The surface this binder covers on phosphoribosylglycinamide formyltransferase is made mostly of loops, with a few helical residues alongside. It offers nonpolar methionine, isoleucine and valine side chains among charged arginines, lysines and glutamates.

Target sequence: MSLKIGVLGSTRGTALQGVIDAIEGGTLDVEIALIVSDKATAPILQRAADHNIPSAFLSPAGLTREVYDAQVTEALQNAGVQLVLLIGYMRIVSASFVEAWRGRLLNVHPSLLPAFGGKMNKSVHEAVLAAGVTETGCTIHQVTEDVDAGPIVLQKRCAVLPDDTVDSLKDRVQALEQVAFVEVLQGWRV

The binder is a 64-residue miniprotein that meets this surface with two helices.

Starting sequence: MNLYDILEAVQMEDLKVLKVYNGVKANTDPKDPKAQKIIGKLEGIQIRLDEIEDELIKMILEQQ

A model of the two together, with the target as the first chain:
């Protein structure tokens, strides 16, 4: 039986494209059973539609974090999801959500954690460039109650080049994230 | 400071509220009316922070 994954995203979901490409190319035996967004207009929902992947917008408006996360969990469980990926998901998840998916909830951070933890997106790459380091990468980790501090599942490394801008480094790390998720999923045991 | 930096700053405060919320729940009787009042106020703060974060994310998406 193929591993069934769920994806939560608030934005573009660029790292997910590597997984989609690998599934369509026949090199990854995984089913994306449901993509959920907390934003009706999130580009990840269009990405799902473009690839005929089941998706849902679930509005958090007026809900406590625990109530919203319970609705997300219900939707993922009804789709048979076994593993949840956070890809550009901008909401802070509740303790009850972490507990419901403990050991089955993964996030990607665009640095070699613990370095540059607690930052997001371009702020990570700005800090990397300012630090003058010659290497960076991405970290896929289990989500716990401690932000960016859960067990590391996989790290992939890339160079920081002398002429890098925030944008060029971001692009390189995002490409690495796509590869990293495919590797994690290829090795994932249910 | 760009919109991602601003969103990050709001989320840092949101995480502090979450820690307080979890601490109150873990250290009080869920049937105590005083605890229920504090928890309700913290939930209201979380909803307001989520609203701010939502609008910031919409602005970020519009810039793309």
């Amino acid at each position: 039986m193929s591993l069934k994954i769920g994806v939560l995203g608030s934005t573009r979901g660029t790292a997910l494209q590597g997984v989609i490409d690998a599934i369509e190319g026949g090199t990854l035996d995984v089913e994306i059973a449901l993509i959920v967004s907390d934003k009706a207009t999130a580009p990840i929902l269009q990405r799902a539609a473009d690839h005929n992947i089941p998706s849902a917008f679930l509005s958090p408006a007026g809900l406590t974090r625990e109530v919203y996360d319970a609705q997300v969990t219900e939707a993922l469980q009804n789709a048979g999801v076994q593993l949840v990926l956070l890809i550009g998901y901008m909401r802070i998840v509740s303790a009850s959500f972490v507990e419901a998916w403990r050991g089955r909830l993964l996030n990607v951070h665009p640095s070699l954690l613990p370095a540059f933890g607690g930052k997001m997106n371009k702020s990570v790459h700005e800090a990397v460039l300012a630090a003058g380091v010659t290497e960076t990468g991405c970290t896929i980790h289990q989500v716990t109650e401690d932000v960016d501090a859960g067990p590391i599942v996989l790290q992939k490394r890339c160079a920081v080049l002398p002429d890098d801008t925030v944008d060029s480094l971001k692009d390189r790390v995002q490409a690495l994230e796509q590869v990293a998720f495919v590797e994690v999923l290829q090795g994932w045991r249910v | 400071m760009n919109l991602y930096d601003i969103l990050e700053a709001v989320q840092m405060e949101d995480l502090k509220v979450l820690k307080v919320y979890n601490g109150v729940k873990a250290n009080t009787d869920p049937k105590d009316p005083k605890a229920q009042k504090i928890i309700g106020k913290l939930e209201g703060i979380q909803i307001r922070l989520d609203e701010i974060e939502d609008e910031l994310i919409k602005m970020i998406l519009e810039q793309q």

Nothing here was measured; all structures and binding effects are computational predictions. Each variant is made from, and compared with, the best design so far, called the template. Mutations are always in the binder.

## Leu7→Ala + Glu43→Leu

Leu7, on helix 1, rests against target Met120, and Glu43, on helix 2, against target Thr64. How should a variant changing both rank against the template?

Prediction: Below it. No reliable bound arrangement emerges, so the new contacts are unknown. Alanine may cover the methionine poorly, but neither mutation can be blamed alone.

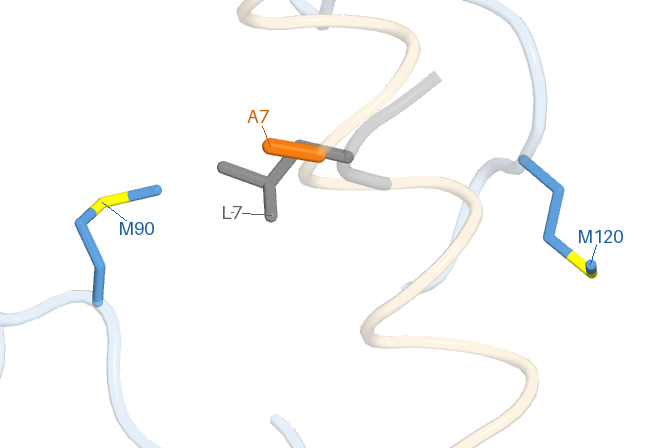
Leu7→Ala near target Met90 and Met120, with the old side chain gray, the new one orange and target residues blue. Here and below, any dashes link polar atoms that lie close in one sampled model; a bond that most other predictions lack is treated as absent in the text.

## Glu8→Tyr + Asp50→Lys

Glu8, on helix 1, touches target Lys119 and Met120 and hydrogen-bonds to Ser123. Asp50, on helix 2, forms salt bridges with target Arg65 and Arg91. Do these mutations damage binding?

Prediction: They don't; binding holds steady, and the template stays. Tyr8 touches target Gly118, while Lys50 meets target Pro60 and Leu63, bonding to the proline's backbone but bringing positive charge near Arg91. Gains and losses may cancel.

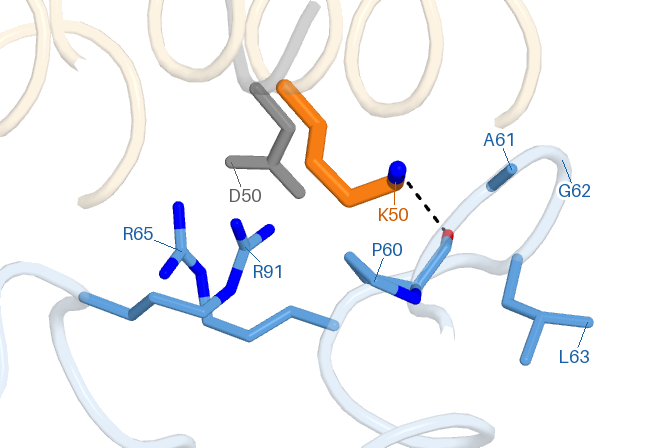
Asp50→Lys with target Pro60, Leu63, Arg65 and Arg91.

## Met12→Leu

Met12, on helix 1, only grazes target Gly118. Does leucine enhance binding?

Prediction: No, it is essentially unaltered, and methionine stays. Leu12 finds no lasting contact, although binder Gln11 now touches target Met120. There is probably little to lose here.

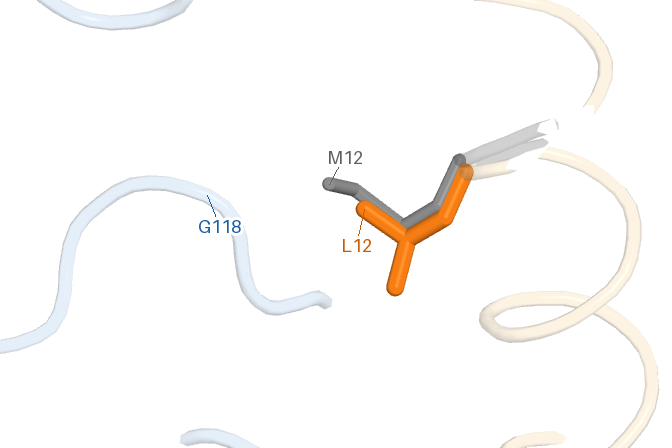
Met12→Leu beside target Gly118.

## Asp50→Thr

Asp50 still pairs its charge with target Arg65 and Arg91. With neutral threonine there, how well does the binder bind?

Prediction: Probably far better than before, and this becomes the template. Thr50 hardly reaches the arginines, but binder Gln46 gains packing and a backbone hydrogen bond with target Arg65, and binder Asp54 gains a salt bridge to target Arg91. A small neutral residue may let its neighbours engage the arginines more favorably.

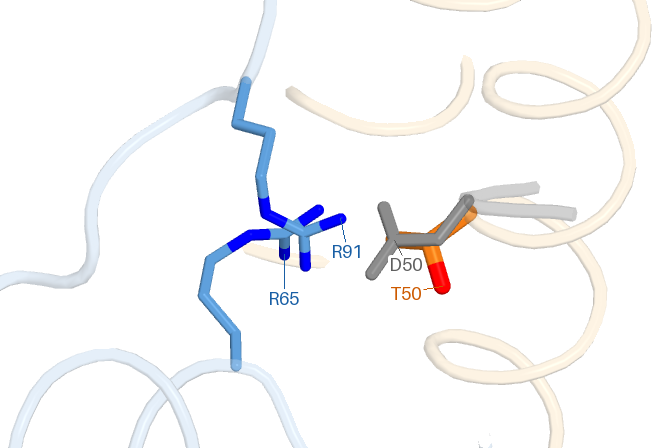
Asp50→Thr with target Arg65 and Arg91.

## Glu8→Tyr

Glu8 now lies against target Met120, hydrogen-bonding to its backbone and to Ser123. Where does the variant with tyrosine alone rank?

Prediction: Far below the template. Tyr8 touches only target Gly118, and binder Asp14 and Leu15 lose target Ile92 and Val147, respectively. In this setting the ring apparently packs too little to repay the lost bonds, even though binder Asn2 picks up target Ser123.

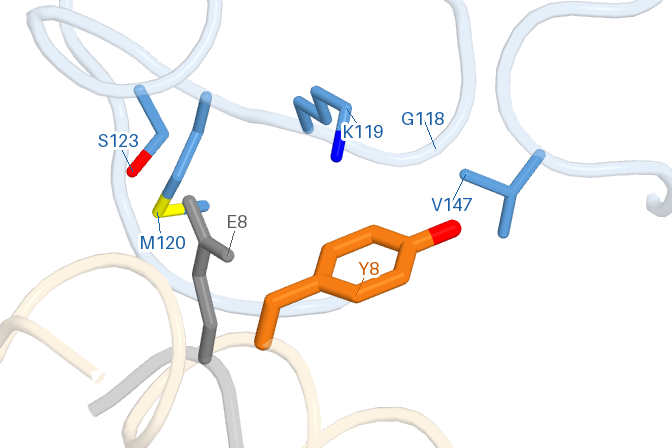
Glu8→Tyr among target Gly118, Met120, Ser123 and Val147.

## Tyr21→Lys

Tyr21, on helix 1, leans on target Glu66. Does lysine damage binding?

Prediction: It does; binding suffers. Lys21 forms a salt bridge with target Glu66, but binder Glu8 loses its hydrogen bonds to target Met120 and Ser123. Satisfying one end of the helix may displace the other.

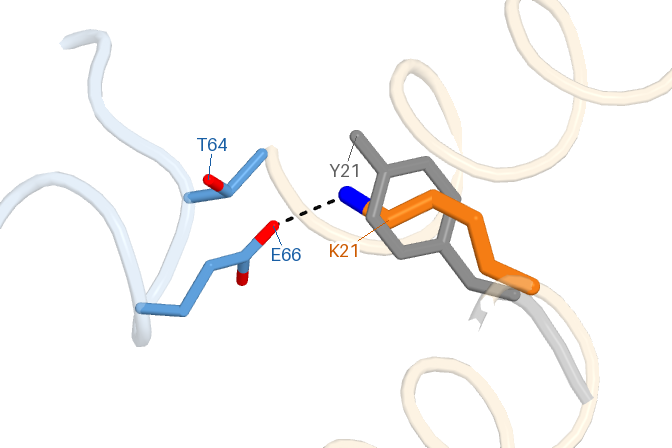
Tyr21→Lys near target Thr64 and Glu66, with the old binder overlaid on the new pose.

## Gln46→Met + Leu61→Asn

On helix 2, Gln46 touches target Arg65 and bonds to its backbone, while Leu61 sits against target Thr11 and Lys39. Does this pair of mutations enhance binding?

Prediction: No, it is greatly diminished. The binder cannot be placed with confidence. Methionine lacks glutamine's hydrogen-bonding amide and asparagine lacks leucine's nonpolar bulk, so either or both could be responsible.

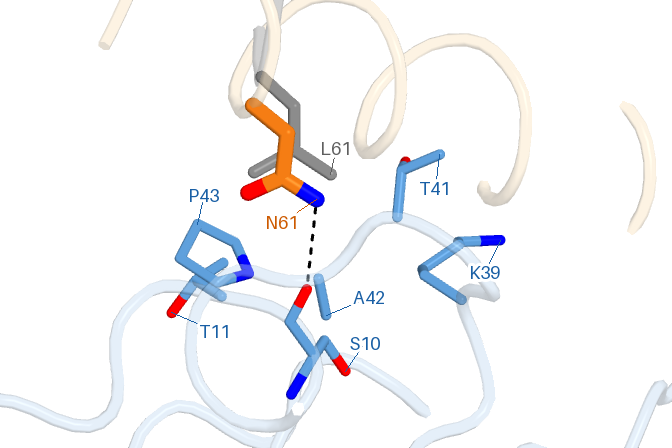
Leu61→Asn near target Thr11, Lys39 and Pro43.

## Asp54→Glu

Asp54, on helix 2, forms salt bridges with target Lys39 and Arg91 and packs against the lysine, close to the like-charged target Asp38. With a longer acid, how well does the binder bind?

Prediction: Probably much less well. Glu54 keeps the salt bridges and the acidic neighbour, but neither it nor binder Leu61 packs against target Lys39 any longer. The extra methylene may spoil a close fit.

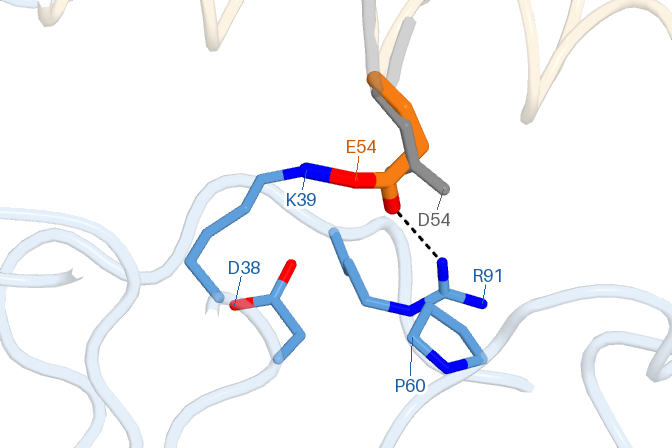
Asp54→Glu with target Asp38, Lys39 and Arg91.

## Leu61→Val

Leu61 contacts target Thr11 and Lys39. How does a variant with the smaller valine rank?

Prediction: Far below the template. Val61 keeps target Thr11 but trades Lys39 for Pro43, and binder Glu8 exchanges its hydrogen bonds to target Met120 and Ser123 for the Lys119 backbone. Leucine's reach may help seat the whole binder.

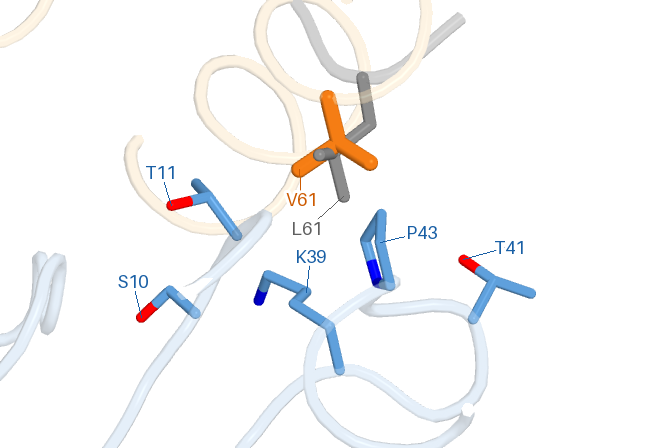
Leu61→Val near target Thr11, Lys39 and Pro43.

## Ile57→Leu

Ile57, on helix 2, nestles against target Lys39 and Met90. Does its isomer damage binding?

Prediction: It doesn't; binding is stable, and isoleucine stays. Leu57 keeps those partners and adds target Thr11, while binder Gln46 loses target Arg65 and binder Leu61 loses target Lys39. The exchange seems roughly even.

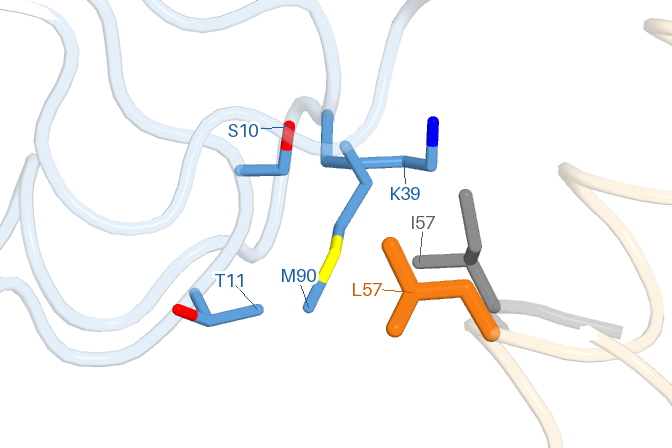
Ile57→Leu with target Thr11, Lys39 and Met90.

## Tyr21→His

Tyr21 still rests on target Glu66. Does a smaller ring enhance binding?

Prediction: No, it is sharply diminished. His21 makes no steady contact, and binder Glu8, Asp14 and Gln46 also lose interactions. Histidine apparently offers that glutamate neither tyrosine's broad surface nor lysine's dependable charge.

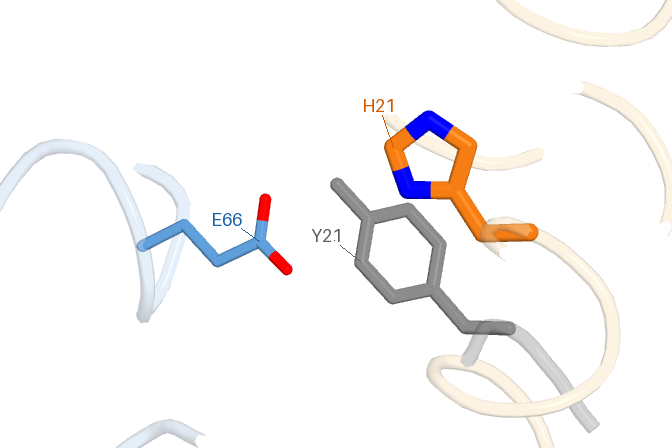
Tyr21→His beside target Glu66.

## Gln46→Trp

Gln46 holds target Arg65 through packing and a hydrogen bond to its backbone. How well does the tryptophan variant bind?

Prediction: Probably far less well. No trustworthy placement is found, so contacts cannot explain the result. The bulky ring may simply not fit where a slender amide does.

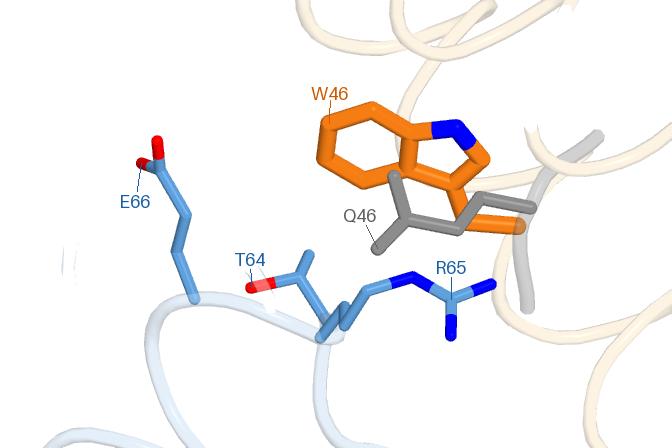
Gln46→Trp near target Thr64, Arg65 and Glu66.

## Glu8→Tyr + Tyr21→Lys

Glu8 hydrogen-bonds to target Met120 and Ser123, and Tyr21 touches target Glu66. How should the variant combining these mutations rank?

Prediction: Above the template, which it replaces, although each mutation loses alone. Tyr8 now packs among target Ile92, Gly118, Met120 and Val147, Lys21 pairs with target Glu66, and binder Asn2 bonds to target Ser123 and Glu126. Plausibly, lysine favors a helix position that costs glutamate its hydrogen bonds but lets tyrosine reach the nonpolar patch.

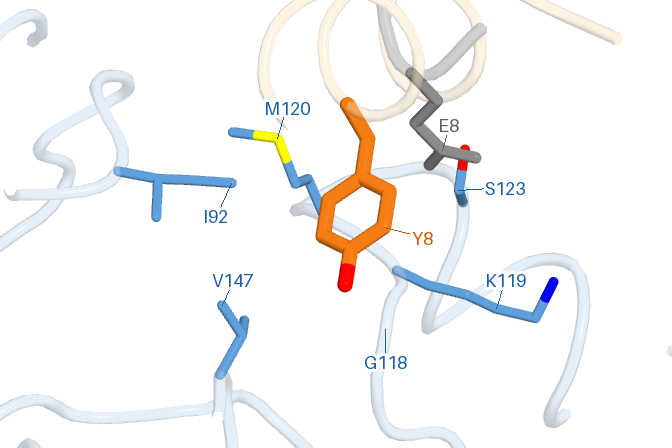
Glu8→Tyr among target Ile92, Gly118, Met120 and Val147.

## Glu43→Asn

Glu43 touches target Thr64 and lies near the negative target Glu66. Does neutral asparagine damage binding?

Prediction: It does; binding suffers badly. Asn43 keeps target Thr64 without the repulsion, yet binder Tyr8 loses target Ile92 and Val147, and binder Gln11 loses its bond to target Arg65. The local contacts don't explain this; the distant losses suggest a shifted binder.

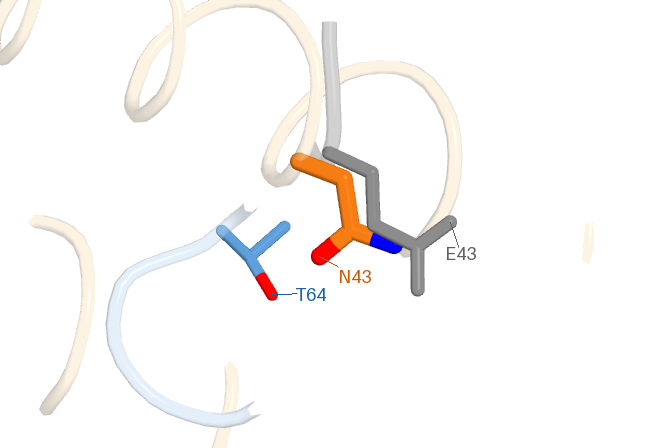
Glu43→Asn beside target Thr64.

## Gln11→Asn

Gln11, on helix 1, hydrogen-bonds to target Arg65 and the backbones of Met90 and Ile92, and packs against Arg65, Arg91 and Ile92. Does a shorter amide enhance binding?

Prediction: Yes, it is enhanced, and this becomes the template. Asn11 keeps those hydrogen bonds, giving up only the packing against target Arg65. No new contact explains the gain; perhaps a less flexible side chain costs less to hold still.

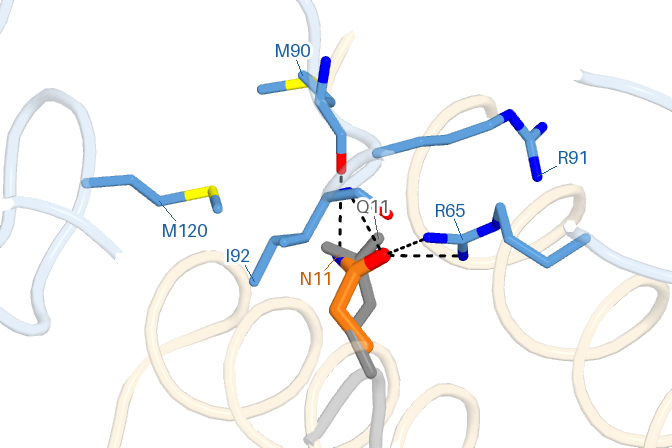
Gln11→Asn with target Arg65, Met90, Arg91 and Ile92.

## Asp14→Tyr + Leu61→Val

Asp14, on helix 1, forms a salt bridge with target Arg65, and Leu61 touches target Thr11 and Lys39. After both mutations, how well does the binder bind?

Prediction: Probably much less well. Tyr14 still touches target Arg65 but swaps the salt bridge for a bond to its backbone, and Val61 reaches only target Thr11. Binder Tyr8 and Asn11 lose contacts too. Valine alone harms an earlier template, so tyrosine's share is uncertain.

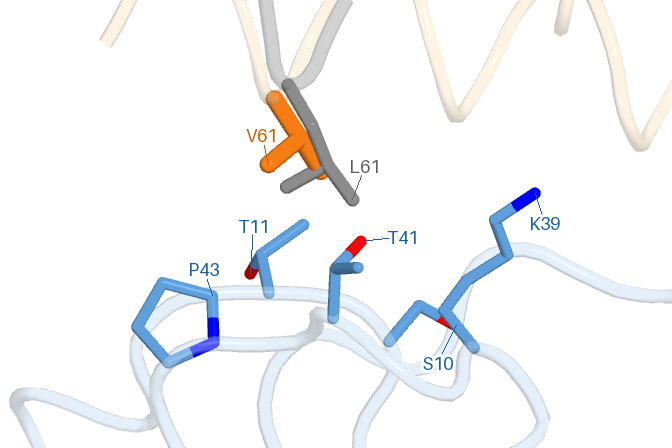
Leu61→Val with target Thr11, Lys39 and Pro43.

## What the target wants

The best design carries Glu8→Tyr + Gln11→Asn + Tyr21→Lys + Asp50→Thr. It is predicted to bind far better than the start, with a confidently modelled interface.

Final sequence: MNLYDILYAVNMEDLKVLKVKNGVKANTDPKDPKAQKIIGKLEGIQIRLTEIEDELIKMILEQQ

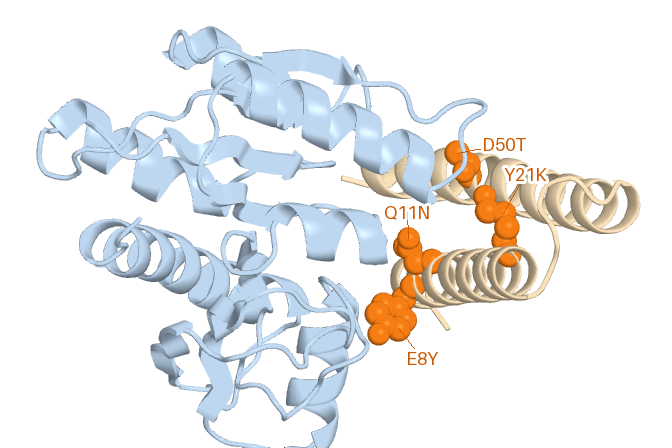
The whole final complex, with the target pale blue, the binder pale orange and side chains that differ from the start as orange spheres.

On binder helix 1, the predictions favor a short amide at 11, bonding to target Arg65 and the Met90 and Ile92 backbones. They favor tyrosine at 8, on the target's nonpolar patch, and lysine at 21, opposite target Glu66, but only together. Binder Asp14 retains its salt bridge to target Arg65, though its value is not tested alone.

On helix 2, they favor small, neutral threonine at 50, glutamate at 43, glutamine at 46 and the shorter acid, aspartate, at 54. Nonpolar side chains cover target Thr11, Lys39 and Met90: isoleucine or leucine at binder position 57, and leucine at 61.

The predictions argue against histidine at 21, asparagine at 43, tryptophan at 46, glutamate at 54 and valine at 61. On this surface, neither a conservative substitution nor an added salt bridge is expected to be safe unless the rest of the interface stays seated.